# Tuning an antibody against a TrmB domain

An isoleucine on one of the target's helices forms a greasy knob that both chains of the starting antibody Fv touch. The target is a TrmB N-terminal domain-containing transcription regulator from Salinarchaeum. All structures and outcomes here are computed, with each mutation judged by how a structure predictor rates the interface.

Target: MAVVESEARRAMCSEIESPTAKLVYLSLAEQGRASVQELQDRLGEPRITLYGVLDSLVDCGVVEVDRGSGGSVYAPA

Starting Fv: VH: EVQLVESGGGLVQPGGSLRLSCAASGFTLSDYFLHWVRQAPGKGLEWVAVIFAEDGFQAYADSVKGRFTISADTSKNTAYLQMNSLRAEDTAVYYCARGRLGSFFGLKYWGQGTLVTVSS VL: DIQMTQSPSSLSASVGDRVTITCRASQDFVFGRAWYQQKPGKAPKLLIYSAYKLASGVPSRFSGSGSGTDFTLTISSLQPEDFATYYCQQLNGDQDTFGQGTKVEIK

Numbering runs sequentially along each chain. Antibody residues are marked heavy or light, and each mutant is built on and compared with the current lead, initially the starting Fv.

## Around target R47 and I48

Heavy D55Q+F57G+R100S ranks far worse. Originally, heavy D55 in CDR-H2 pairs with target R47 and hydrogen-bonds to Y51, heavy F57 leans on R47, and heavy R100 in CDR-H3 pairs with target D55 and D59. The mutant has no reliable pose, plausibly because both charged anchors are gone.

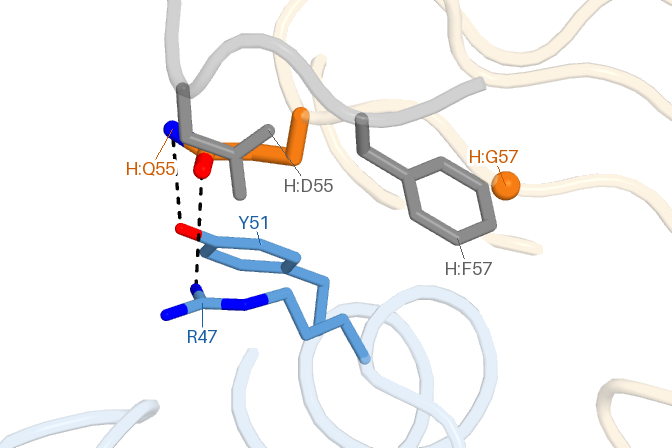
Heavy D55Q+F57G by target R47 and Y51, with old side chains gray, new ones orange and target residues blue. These views use one predicted model apiece and draw its polar contacts as dashes; the text follows the consensus of the predictions, so the two can differ.

Heavy F57A+F104Y with light V30S ranks better. The small heavy A57 touches target I48 as well as R47, and heavy 104 in CDR-H3 moves from target T49 and G52 onto I48. Heavy A59 joins them, and heavy D55 gains a backbone hydrogen bond with target R47. Light 30 in CDR-L1 makes no consistent contact either way. Closer packing around I48 may explain the gain, and all three mutations carry forward as the current lead.

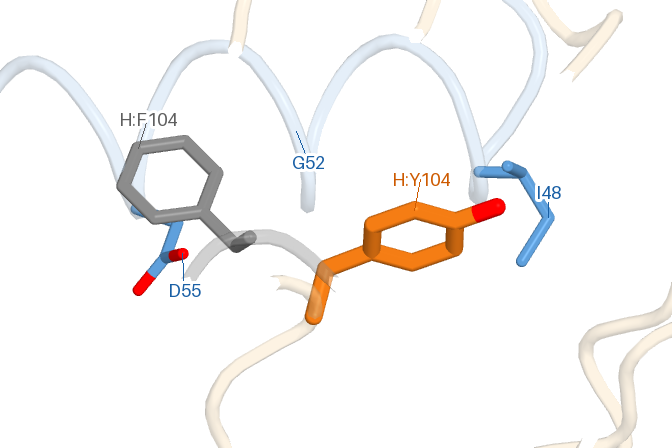
Heavy F104Y near target I48, G52 and D55, with the old binder laid onto the new pose.

## CDR-H3 and the light-chain loops

Heavy Y104R with light G93D scores far below the current lead. The arginine leaves target I48 for S56, while light 93 in CDR-L3 loses its backbone hydrogen bond to target T49. The antibody shifts, suggesting that charges fit poorly beside the nonpolar knob.

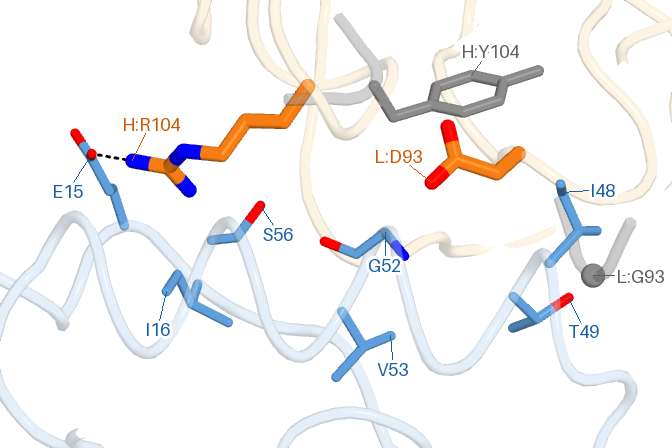
Heavy Y104R and light G93D near target I48, T49 and S56, with the old binder laid onto the new pose.

The calculation strongly disfavors heavy Y104F with light D94G. The phenylalanine still meets target I48, but light 94 in CDR-L3 and heavy F33 in CDR-H1 lose their grip on it. Glycine may loosen the light loop, though the missing tyrosine hydroxyl could also matter.

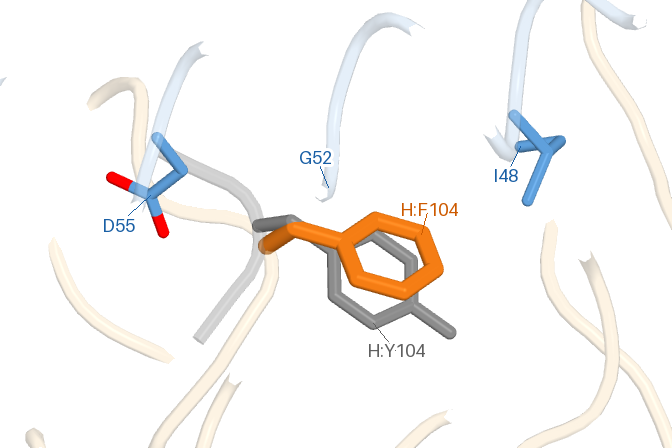
Heavy Y104F beside target I48, G52 and D55.

Heavy F33K+S103R is predicted to impair binding. The lysine keeps target I48 but loses the ring's contact with Y51. In CDR-H3, heavy 103 trades a hydrogen bond to target D55 for a salt bridge to E15 in a different pose, which apparently does not compensate.

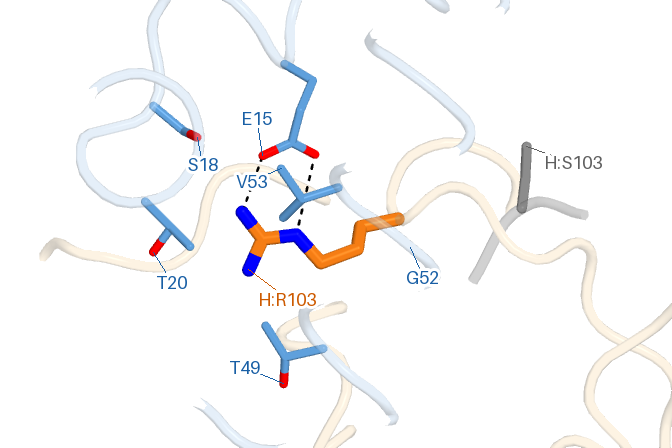
Heavy S103R near target E15, T49 and G52, with the old binder laid onto the new pose.

Heavy Q58V with light S50V+G93H ranks much worse. Heavy 58 in CDR-H2 only grazes the target either way. Valine at light 50 in CDR-L2 cannot keep serine's hydrogen bond to target D59, and the histidine rests against target I48, T49 and G52 without glycine's backbone bond. Its bulk may be what displaces the antibody.

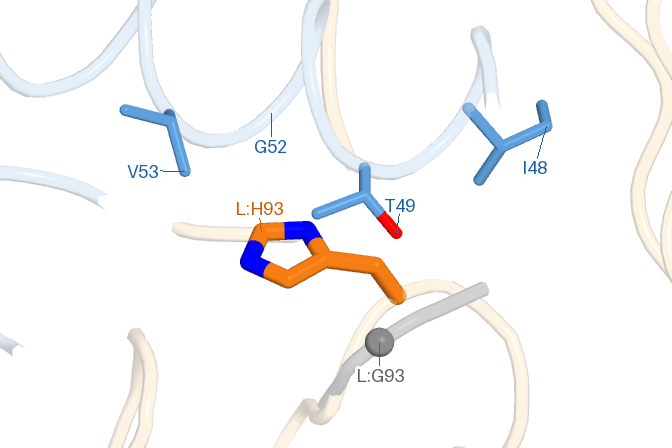
Light G93H against target I48, T49, G52 and V53.

Heavy E54T+F105L is predicted to diminish binding sharply. Heavy 54 in CDR-H2 gives up only a glancing contact. Heavy F105 in CDR-H3 covers target G52 and D55 and bonds to D55 through its backbone, whereas leucine just brushes them, which looks like the larger loss.

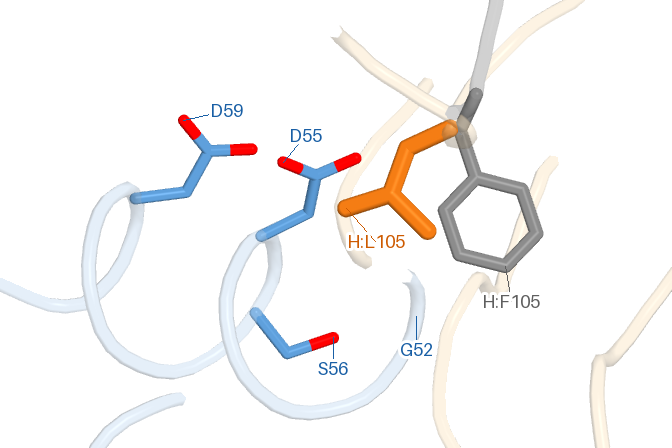
Heavy F105L near target G52, D55, S56 and D59.

Heavy Y104F with light F31S+Y52D scores well below the current lead. Heavy 104 stays on target I48. Light 31 in CDR-L1 gives up its packing against target I16, S18, A21, V53 and S56, and light 52 in CDR-L2 leaves target A8, R9 and M12. The pose moves, and the three effects cannot be separated.

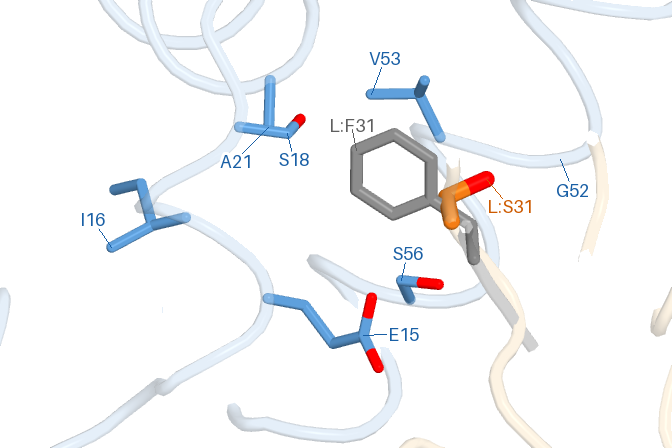
Light F31S near target I16, S18, A21, V53 and S56.

Light Y52R+G93Y is heavily disfavored. The arginine abandons the target's A8, R9 and M12 patch, while the tyrosine replaces the backbone bond to target T49 with bulky packing. As with histidine at light 93, the antibody shifts, hinting that there is little room here.

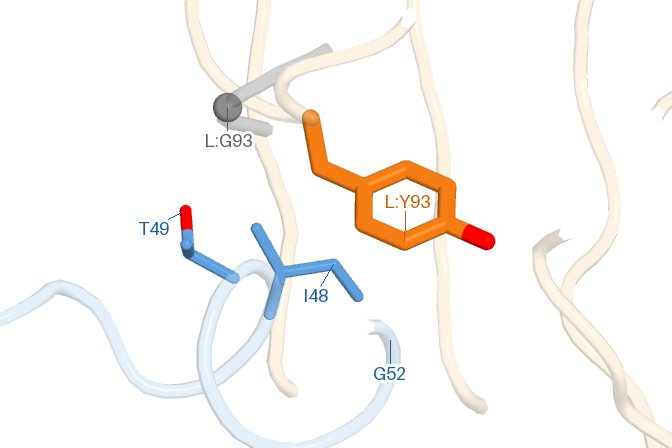
Light G93Y against target I48, T49 and G52.

Heavy Y104K with light R33K ranks far worse. The heavy lysine loses target I48, and light 33 in CDR-L1 loses a faint contact with target E15. Removing the ring from the knob seems the likelier cause.

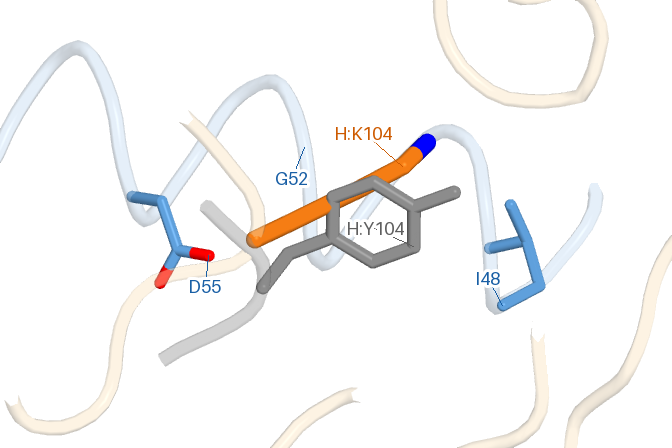
Heavy Y104K near target I48, G52 and D55.

For heavy Y104K with light G93Y, predicted binding drops steeply. The lysine again leaves target I48, and the tyrosine hydrogen-bonds to the backbone of target G52 in place of glycine's bond to T49. New contacts form in the shifted pose, but heavy D55 and F105 lose their backbone bonds.

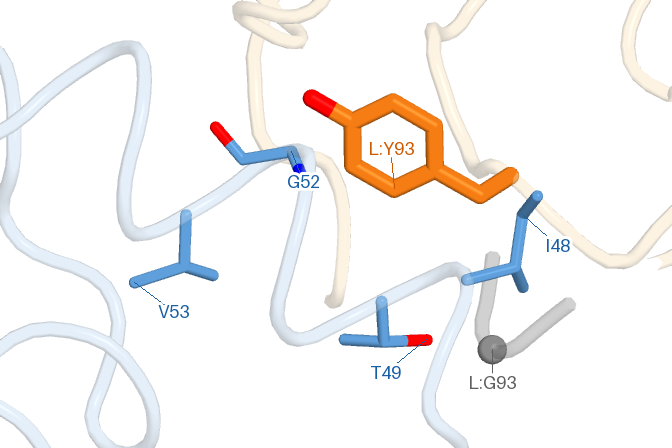
Light G93Y near target I48, T49, G52 and V53, with the old binder laid onto the new pose.

Heavy A59P with light F31E scores far lower. Proline in CDR-H2 loses alanine's contact with target I48, as do heavy V50 and light D94 when the antibody moves. The glutamate only skims target S18 and T20. Proline may distort its strand, and a charge may suit the ring's partly nonpolar patch poorly.

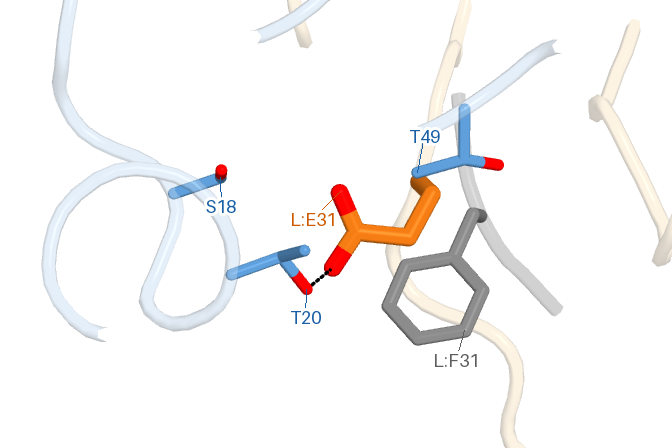
Light F31E near target S18, T20 and T49, with the old binder laid onto the new pose.

## Target Y51 and the edges of the site

Heavy F33A with light S50T is strongly disfavored and yields no dependable pose. Alanine removes the ring spanning target I48 and Y51. Threonine keeps a hydroxyl where serine bonds to target D59, so the lost ring is the more obvious suspect.

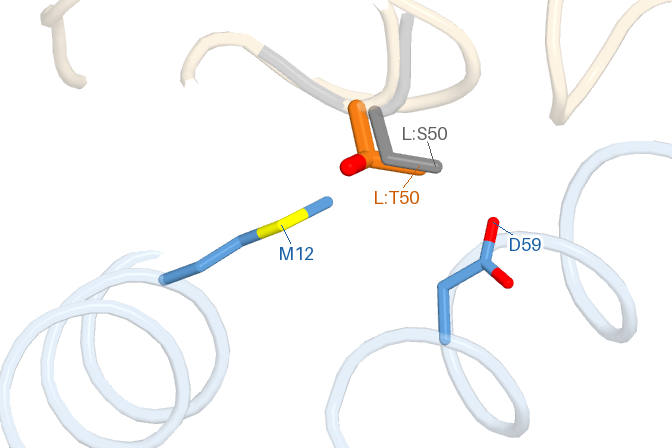
Light S50T near target M12 and D59, with the mutant laid onto the earlier design's pose.

Heavy F33I with light R33Y is predicted to impair binding severely. The isoleucine reaches target I48 but not Y51, light 33 drops its slight contact with target E15, and the pose slides. Hydrophobicity alone appears insufficient at heavy 33.

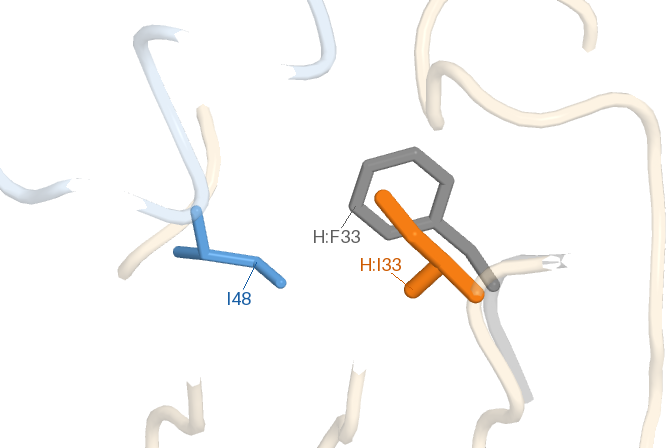
Heavy F33I beside target I48, with the old binder laid onto the new pose.

Heavy F33L+F52V ranks far below the current lead. Both original rings, in CDR-H1 and CDR-H2, lie against target Y51. With smaller aliphatic replacements no convincing pose emerges, consistent with that tyrosine needing aromatic partners.

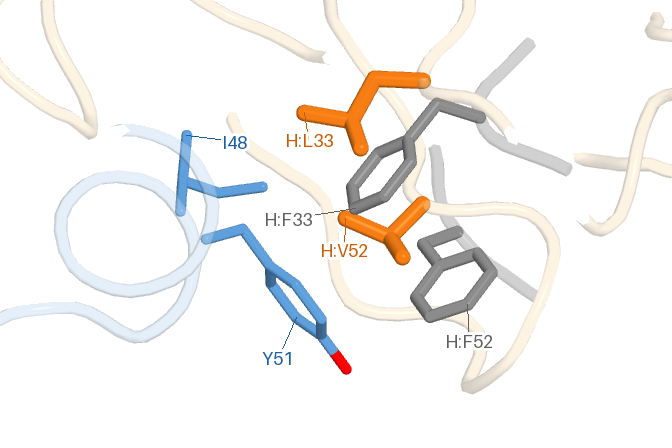
Heavy F33L+F52V by target I48 and Y51.

Heavy A57Y+F105G with light Y52R ranks worse. Heavy 57 exchanges target I48 for Y51, while heavy F52 loses Y51 and heavy F33 and V50 lose I48, perhaps through crowding. The glycine keeps the backbone bond to target D55 without the ring's packing, and the arginine swaps the target M12 patch for a hydrogen bond to S14.

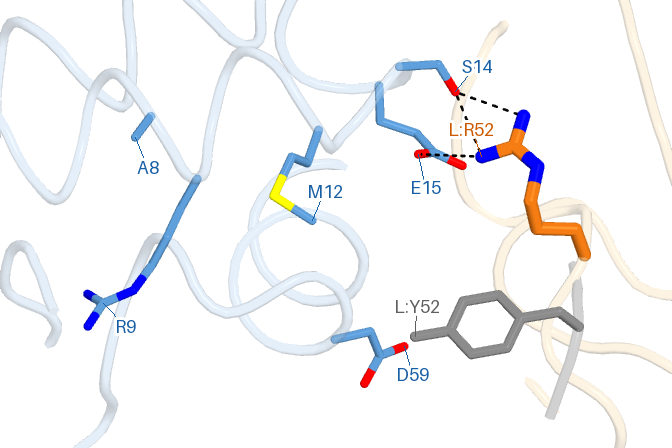
Light Y52R near target A8, R9, M12 and S14.

Heavy D55F with light F31Y+Y52L scores much lower, with no trustworthy pose. Phenylalanine cannot reproduce the aspartate's salt bridge to target R47 or its hydrogen bond to Y51. That is a plausible cause, though both light-chain packing residues change too.

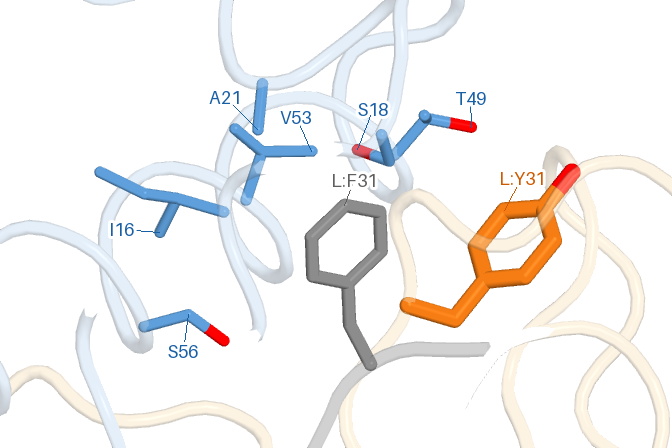
Light F31Y near target I16, S18, A21, V53 and S56.

Heavy L101R with light F31S is predicted to improve binding. Heavy 101 in CDR-H3 only brushes target R67 before and after, the serine sheds the ring's packing, and light K53 loses a salt bridge to target D59. These contacts do not explain the gain. Both mutations carry forward, and the result suggests that light F31S alone did not sink the earlier mutant containing it.

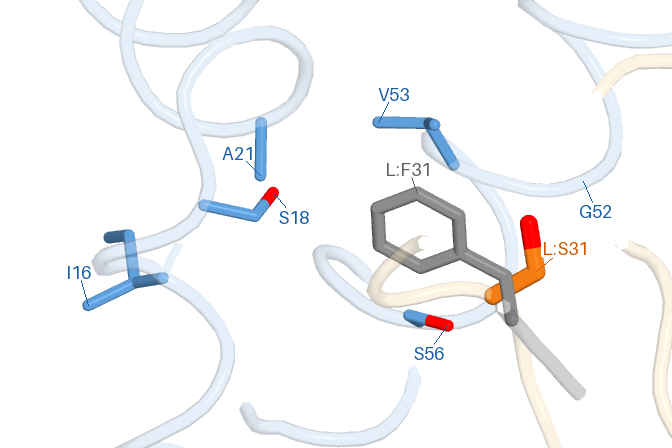
Light F31S near target I16, S18, A21, G52, V53 and S56.

## The whole interface

The best design combines heavy F57A+L101R+F104Y with light V30S+F31S. It ranks far better than the starting Fv, with a confidently predicted interface.

Final Fv: VH: EVQLVESGGGLVQPGGSLRLSCAASGFTLSDYFLHWVRQAPGKGLEWVAVIFAEDGAQAYADSVKGRFTISADTSKNTAYLQMNSLRAEDTAVYYCARGRRGSYFGLKYWGQGTLVTVSS VL: DIQMTQSPSSLSASVGDRVTITCRASQDFSSGRAWYQQKPGKAPKLLIYSAYKLASGVPSRFSGSGSGTDFTLTISSLQPEDFATYYCQQLNGDQDTFGQGTKVEIK

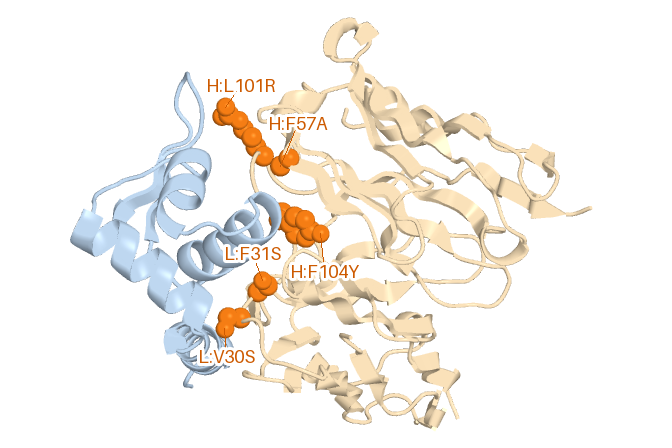
The final complex, target pale blue and binder pale orange, with side chains that differ from the start as orange spheres.

Because mutations always come in groups, preferences at single positions are inferences. The predictions favor enclosing target I48 with rings at heavy 33 and 104, small nonpolar residues at heavy 50, 57 and 59, and light L91 and D94. Target Y51 is best served by phenylalanines at heavy 33 and 52, with an aspartate at heavy 55 that also pairs with target R47.

Along the same helix, they favor glycine at light 93 for its backbone bond to target T49, heavy Y104 and F105 for backbone bonds to target D55, and heavy R100 and light S50 as polar partners for target D59. At the edges, light Y52 covers target A8, R9 and M12, while serines suffice at light 30 and 31.

The predictions argue against charges at heavy 104, any sizeable side chain at light 93, replacing the rings around target Y51, and neutralizing the partners of target R47 and D59.